# Side-chain substitutions at a minibinder interface with an archaeal nucleotidyltransferase

The target, a putative archaeal nucleotidyltransferase: MRRLKNPERIPYWAEIQRYVQDIVRALNPKLIILHGSIARGTFGIGSDVDLFIVAESLPKNPNERLKLLYSLDRTRAPLDPKAYTPTEVLKMLRKGHPLIMDALEDGIVIHADESYLRELMKTFQSAKRKYRRFDRGWIRVEG

The starting minibinder, of 82 residues: DPEELIRAFEEILEEFEDYISEFERREYAQVFEELLSSGDEEVRRRAKRALERYERGPKTYRSFERLAKALRRIQKEKLKSQ

Here is the predicted structure of the unmutated complex.
Amino acid sequence: MRRLKNPERIPYWAEIQRYVQDIVRALNPKLIILHGSIARGTFGIGSDVDLFIVAESLPKNPNERLKLLYSLDRTRAPLDPKAYTPTEVLKMLRKGHPLIMDALEDGIVIHADESYLRELMKTFQSAKRKYRRFDRGWIRVEG
Amino acid sequence: DPEELIRAFEEILEEFEDYISEFERREYAQVFEELLSSGDEEVRRRAKRALERYERGPKTYRSFERLAKALRRIQKEKLKSQ
């Protein structure tokens, strides 16, 4: 997981900033991570802007949550936001969920409650050890 | 044959249940069902093609992730056009 450097090199950075401002205002999130191909520097034409969001107050119904996230997007960028509660994130980590494991490994932190992030990273390191030892075929050369 | 497609997708979600959250499983199921029941024939066709593409390729988490992302993209376009 990386801290933000040279933001001018990130595709759609102005749009990402606008969206993050709207998300912070509406949801007061604990964490926003840019992940996926853009964070890895492997993006091409047609790549989405993958955002992983942690917030306490989210609709429990998936369709309502999706509508909320898209209603806050006033940009023309190909944003793909996903939002989870802290409890949902802990469950994802316990399962070795690829989305959160990849986001915490390769992602760029855009917004964070630093106390929350610190505790989350401790949990991530513990989960990461369990899955590496459990499945040796999960560690790939391309990793 | 929308019910057959829904059943096929549910089997895919079950295959990957250890790699997705309960919330995500419900989300993906709702998205696919809504796309298949859309009044817009093009939306229905795109959803079917996404599933068919997955079924013809490797059955990996990466392939599943592409399917899920394709379905979410169709849903996003549908919701933003309303």
């Amino acid at each position: 997981m990386r801290r933000l450097k040279n933001p001018e090199r990130i595709p759609y950075w102005a749009e990402i900033q606008r969206y993050v401002q709207d998300i912070v205002r509406a949801l007061n999130p604990k964490l926003i991570i840019l992940h996926g191909s853009i964070a890895r520097g492997t993006f091409g034409i047609g790549s989405d802007v993958d955002l992983f969001i942690v917030a306490e107050s989210l609709p429990k119904n998936p369709n309502e949550r999706l509508k909320l996230l898209y209603s806050l997007d006033r940009t023309r960028a190909p944003l793909d936001p996903k939002a989870y509660t802290p409890t949902e994130v802990l469950k994802m980590l316990r399962k070795g969920h690829p989305l959160i494991m990849d986001a915490l490994e390769d992602g760029i932190v855009i917004h964070a409650d630093e106390s929350y992030l610190r505790e989350l990273m401790k949990t991530f390191q513990s989960a990461k050890r369990k899955y590496r030892r459990f499945d040796r075929g999960w560690i790939r050369v391309e990793g | 044959d929308p019910e057959e497609l829904i059943r096929a997708f549910e089997e895919i979600l079950e295959e990957f249940e250890d790699y997705i959250s309960e919330f995500e499983r419900r989300e993906y199921a709702q998205v696919f069902e809504e796309l298949l029941s859309s009044g817009d024939e093009e939306v229905r066709r795109r959803a079917k093609r996404a599933l068919e593409r997955y079924e013809r390729g490797p059955k990996t988490y990466r392939s599943f992730e592409r399917l899920a992302k394709a379905l979410r993209r169709i849903q996003k376009e549908k919701l933003k056009s309303q």

The site on the target includes a helical stretch from Pro62 to Tyr70, an acidic cluster of Asp48, Asp50 and Asp80, and a patch around Tyr84, His97 and Pro98. The binder meets it mainly through helices 2 and 4 and the end of helix 1.

All structures and binding effects here are computed, and would need confirming by experiment. Each step is compared with the parent sequence, the best design up to that point, which is initially the starting minibinder.

## Helix 2 and the adjoining turn

R26K leaves predicted binding about the same. The binder's Arg26 packs against target Pro62 and hydrogen-bonds to the Lys60 backbone. Lysine keeps the charge but only grazes Pro62, which suggests that these contacts contribute little.

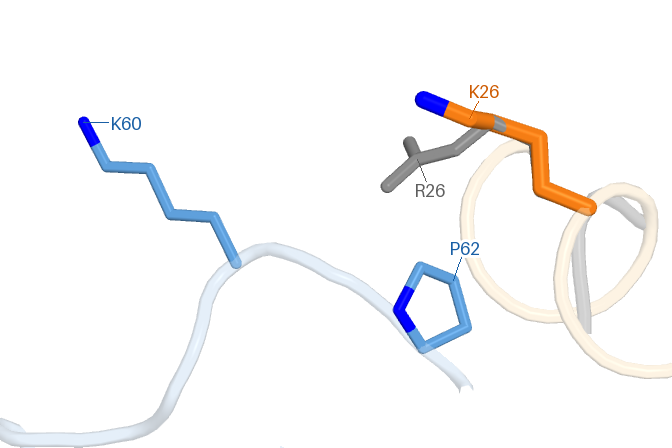
R26K beside target Lys60 and Pro62, with the old side chain gray, the new one orange and target residues blue. Here and below, any dashes link polar atoms that lie close in one sampled model; the text follows the consensus of the predictions, so the two can differ.

With E27W, predicted binding is weaker. The binder's Glu27 rests on target Pro62, and tryptophan also reaches Leu66. However, binder Gln30 and Arg72 lose their hydrogen bonds to the target backbone, so the bulky ring may gain its packing by displacing the rest of the interface.

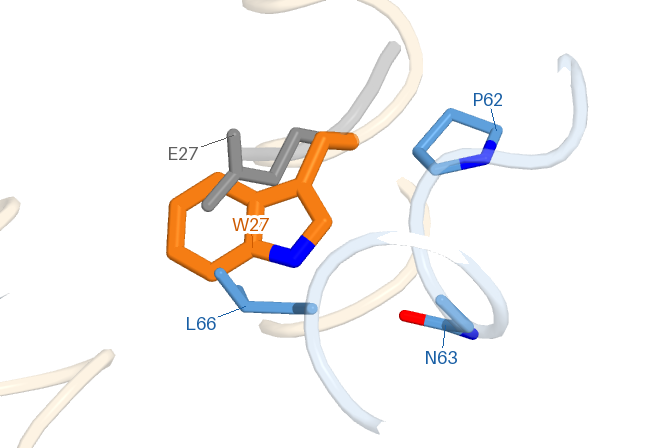
E27W with target Pro62, Asn63 and Leu66.

E34D makes no appreciable difference to predicted binding. The shorter acid hydrogen-bonds to target Asn63, which glutamate scarcely reaches, but a polar contact at this edge may offer little over contact with water.

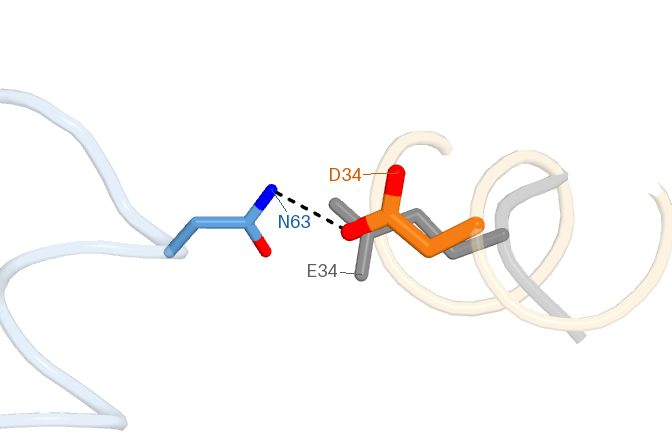
E34D with target Asn63.

Predicted binding is much weaker with E24R. The binder's Glu24 both packs against and hydrogen-bonds to target Tyr84 and His97. With arginine, no reliable bound arrangement emerges. A longer, positive side chain probably suits this pocket poorly, especially with target Lys82 nearby.

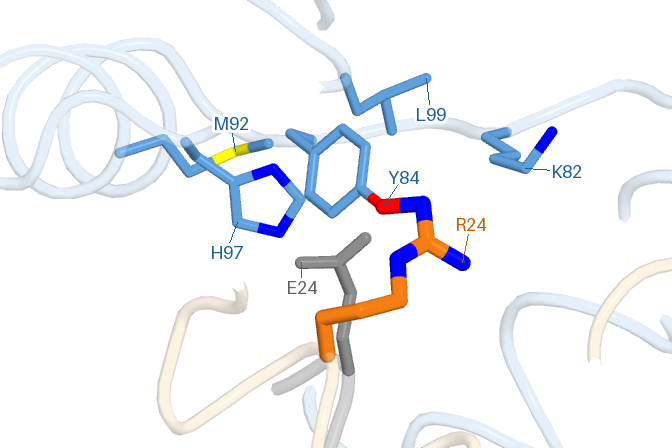
E24R among target Lys82, Tyr84, Met92, His97 and Leu99.

Y19L + E24Q also gives much weaker predicted binding. The binder's Leu19 retains the tyrosine's backbone hydrogen bond to target His97 and its packing on Pro98, while Gln24 reproduces the glutamate's contacts. The contacts therefore do not explain the decline, which could reflect the missing charge, the missing ring or both.

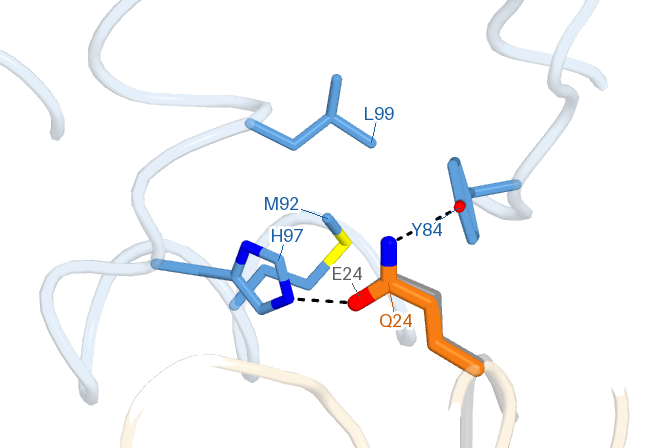
E24Q with target Tyr84, Met92, His97 and Leu99.

Under I20L + E34R, predicted binding is essentially unchanged. Binder position 20, in the turn, holds target Lys95 through a backbone hydrogen bond that leucine preserves. The new Arg34 packs on and hydrogen-bonds to target Asn63. Position 34 thus appears to accept either charge.

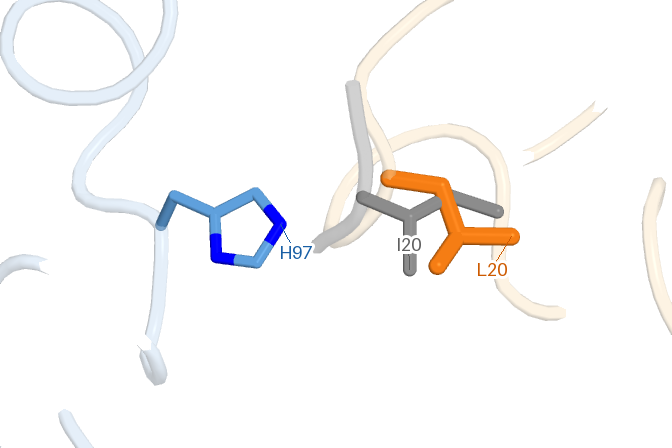
I20L near target His97.

## Helix 4 and the acidic residues

K69Q + K80E makes predicted binding far weaker. The binder's Lys69 forms salt bridges with target Asp48, Asp50 and Asp80, whereas neutral glutamine only hydrogen-bonds to Asp80. Reversing the charge of binder Lys80 removes its salt bridge to target Asp73 and its bond to the Thr75 backbone. Lost charge complementarity is the likely cause, though the cost cannot be divided between the substitutions.

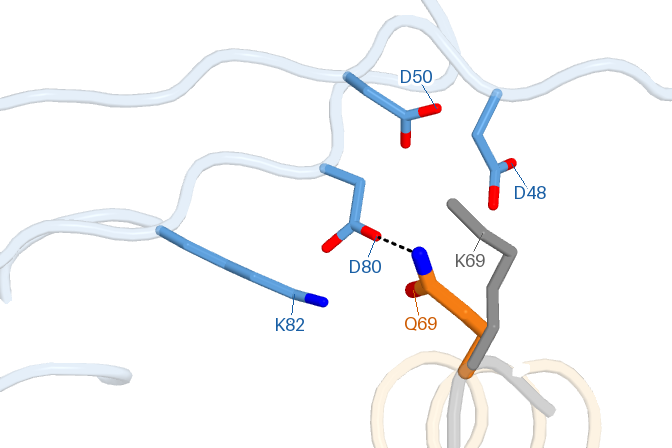
K69Q with target Asp48, Asp50, Asp80 and Lys82.

Predicted binding weakens with E17L + R73G. The binder's Leu17 keeps the backbone hydrogen bond to target Lys95, but Gly73 cannot replace the arginine's salt bridge to target Asp48. Glycine also tends to destabilize helices, making position 73 the likelier cause, although it is not tested alone.

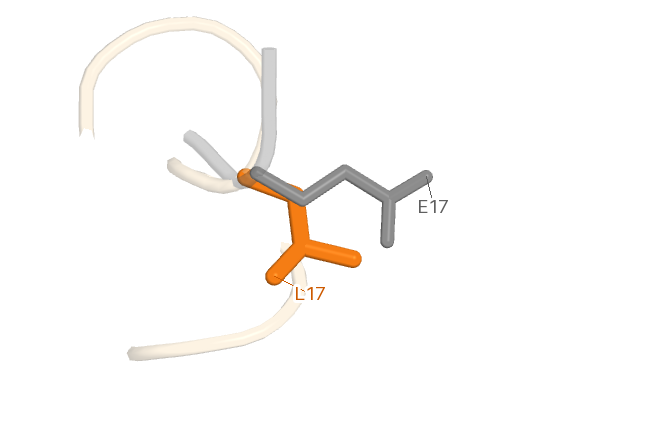
E17L, with no target residue close enough to be drawn.

## Around target Lys95, His97 and Pro98

For S21P + Y28M, predicted binding is much weaker. The binder's Ser21 and Tyr28 make only glancing contacts. Proline packs on target Met92 and His97, while methionine has no persistent partner. Meanwhile, binder Ile20 loses its bond to target Lys95, and binder Phe23 shifts from target Pro62 and Arg65 toward Glu88. Proline may distort the turn, or losing the tyrosine may unsettle helix 2.

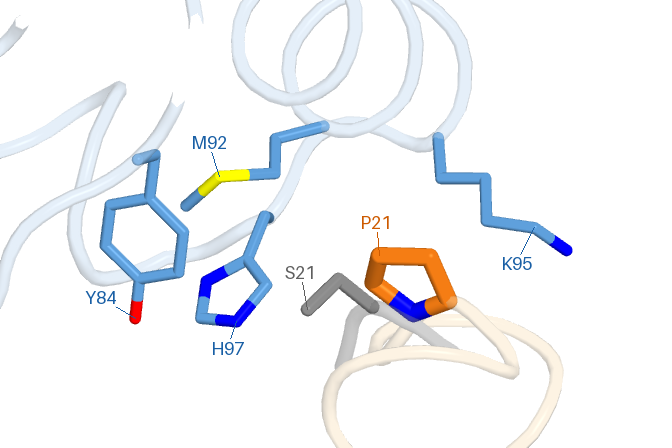
S21P with target Tyr84, Met92, Lys95 and His97.

D18N has little effect on predicted binding. Acid and amide alike only brush target Lys95, so the charge at this position in binder helix 1 seems dispensable.

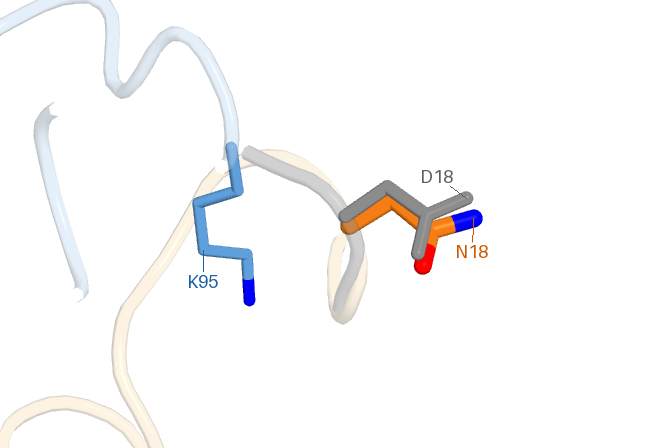
D18N beside target Lys95.

Y61N results in weaker predicted binding. The binder's Tyr61, in helix 4, lies against target Pro98, and the small, polar asparagine gives up that packing. Binder Glu17 and Ile20 also lose their backbone bonds to target Lys95, and binder Glu24 no longer packs on target Tyr84. The ring plausibly steadies this whole region.

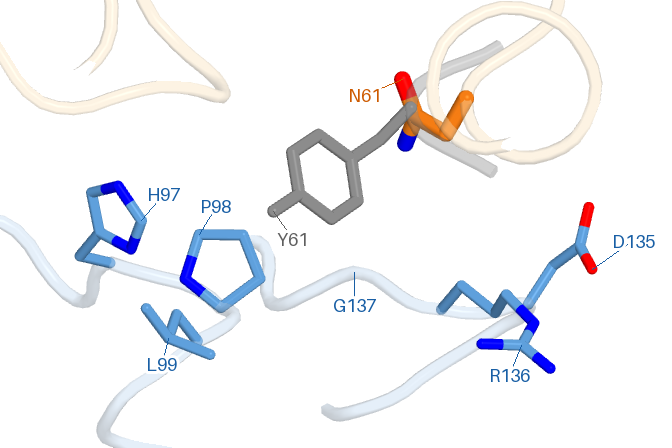
Y61N with target His97, Pro98, Leu99 and Arg136.

With E17Y + E24Q, predicted binding is far weaker. The binder's Tyr17 and Ile20 fail to maintain the backbone bonds to target Lys95. Gln24 still packs on target Tyr84 but loses the glutamate's hydrogen bonds to Tyr84 and His97. Both pairs containing E24Q fare badly, as does E24R, which points to a need for the carboxylate, although E24Q is never isolated.

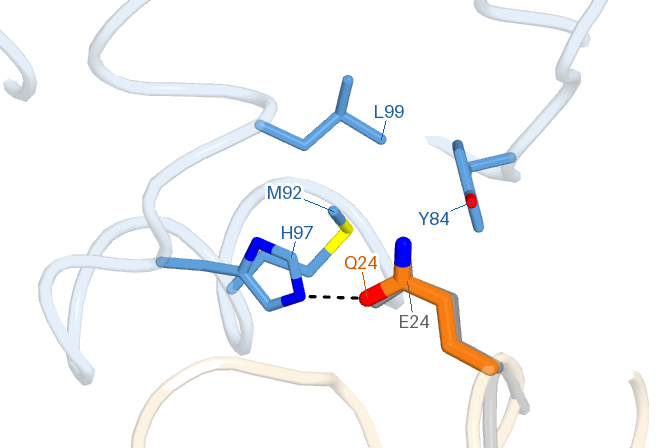
E24Q, from the pair with E17Y, among target Tyr84, Met92, His97 and Leu99.

## The surface around target Pro62 and Leu66

F23L gives stronger predicted binding and becomes the parent sequence. The binder's Phe23 packs on target Pro62, Arg65 and Tyr84, and leucine retains Pro62 and Tyr84. Binder Glu24 and Glu27 now form salt bridges with target Lys82, and Glu27 reaches Leu66. A slight resettling of helix 2 may explain the gain, despite lost hydrogen bonds from binder Glu17 and Arg72.

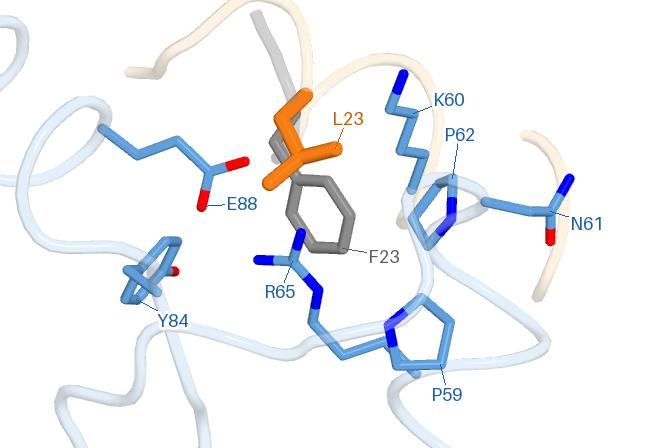
F23L with target Pro62, Arg65, Tyr84 and Glu88.

L23Y + Q75Y makes predicted binding stronger again, and both substitutions pass into the parent sequence. The binder's Tyr23 keeps the leucine's packing, extends it to target Arg65 and Glu88, and hydrogen-bonds to Arg65. In helix 4, Tyr75 gives up the glutamine's hydrogen bond to target Asn63 but packs on Leu66 as well as Tyr70.

Binder Glu17 and Arg26 regain their hydrogen bonds, while salt bridges to target Lys82 and Lys67 disappear. Broader aromatic packing may outweigh those losses, but neither tyrosine can be credited alone. The return of a ring at position 23 suggests that small size is not a requirement there.

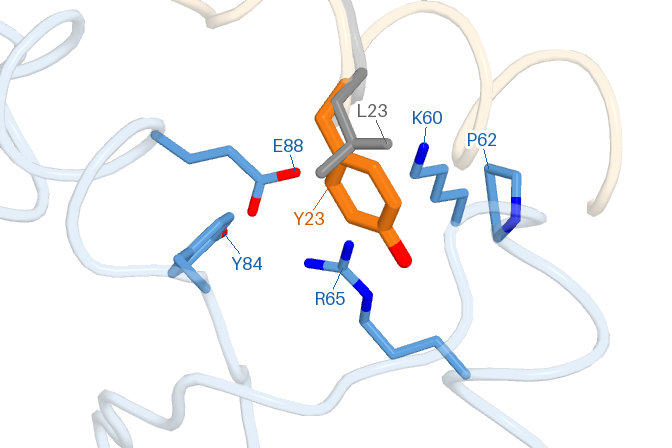
L23Y with target Pro62, Arg65, Tyr84 and Glu88.

Against this parent sequence, E27Q leaves predicted binding about level. Glutamine packs on target Pro62 and Leu66 as glutamate does, suggesting that shape matters more than charge here. Binder Gln30 gains a hydrogen bond to target Asn63, while binder Tyr23 and Arg26 lose theirs.

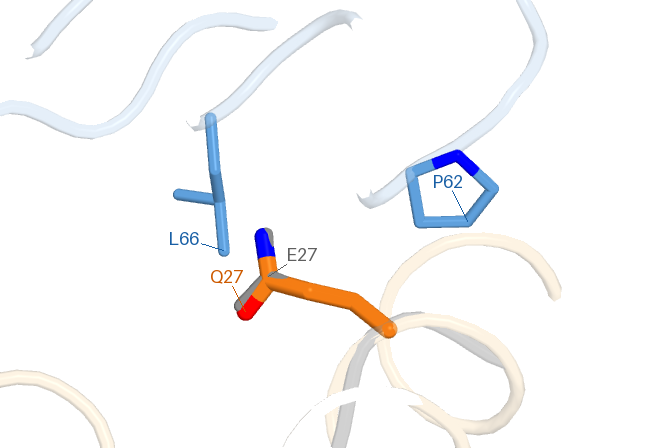
E27Q with target Pro62 and Leu66.

Predicted binding is likewise steady with E27Q + R62S. The binder's Gln27 packs as before, and neither arginine nor serine at binder position 62 has a lasting target contact, which probably explains the tolerance.

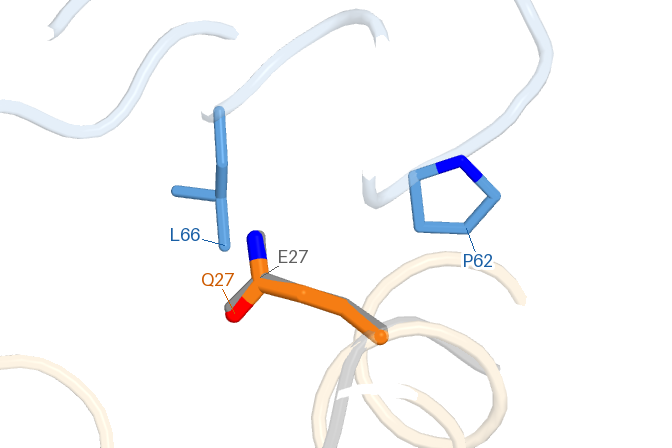
E27Q, from the pair with R62S, against target Pro62 and Leu66.

E27Q + F32L produces no clear change in predicted binding. The binder's Gln27 again rests on target Pro62 and Leu66, and position 32 makes no sustained target contact with either side chain. Binder Tyr23 loses its bond to target Arg65 and its packing on Glu88 at no evident cost, so neither seems essential.

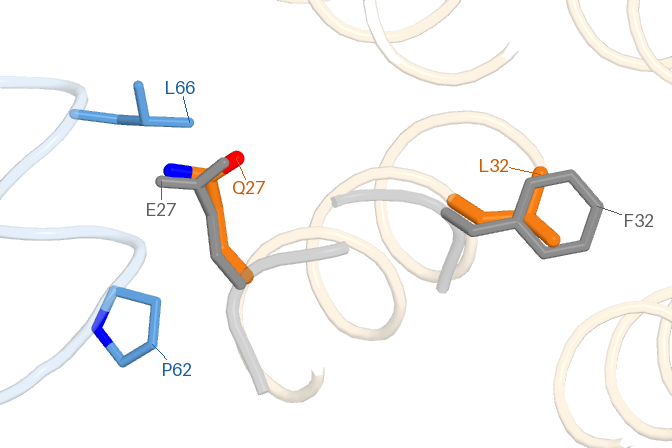
E27Q and F32L, with target Pro62 and Leu66.

## The interface as a whole

The best design overall carries F23Y + Q75Y relative to the start. Its predicted binding is much stronger, and its interface is modelled with confidence.

Its sequence: DPEELIRAFEEILEEFEDYISEYERREYAQVFEELLSSGDEEVRRRAKRALERYERGPKTYRSFERLAKALRRIYKEKLKSQ

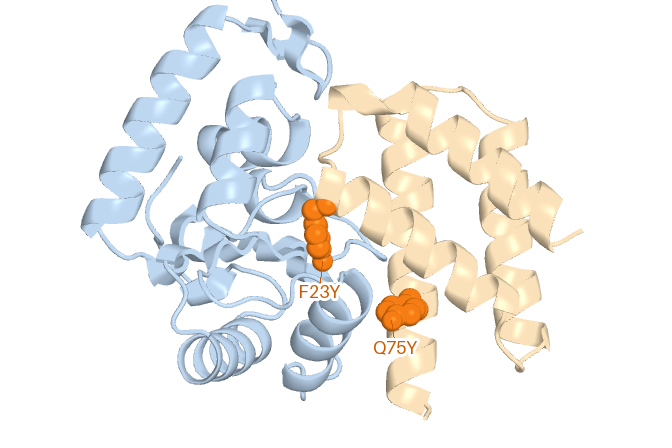
The final complex, with the target pale blue, the binder pale orange and the side chains that differ from the start as orange spheres.

The predictions favor a binder that combines charge pairing with well-fitted packing. Glutamate is preferred at binder position 24, against target Tyr84 and His97. Helix 4 should present positive side chains at 69, 73 and 80 to the target's aspartates, though these were tested only in paired substitutions. Tyrosine suits position 61, over target Pro98, and tyrosines at 23 and 75 together cover the surface around target Pro62, Arg65, Leu66 and Tyr70.

Binder position 27 accepts glutamate or glutamine, and positions 18, 20, 26, 32, 34 and 62 tolerate the substitutions tried. The predictions argue against arginine at 24, tryptophan at 27 and asparagine at 61, and, with less certainty about the individual cause, against glutamine at 24, proline at 21 and removing the positive charges that face the aspartates.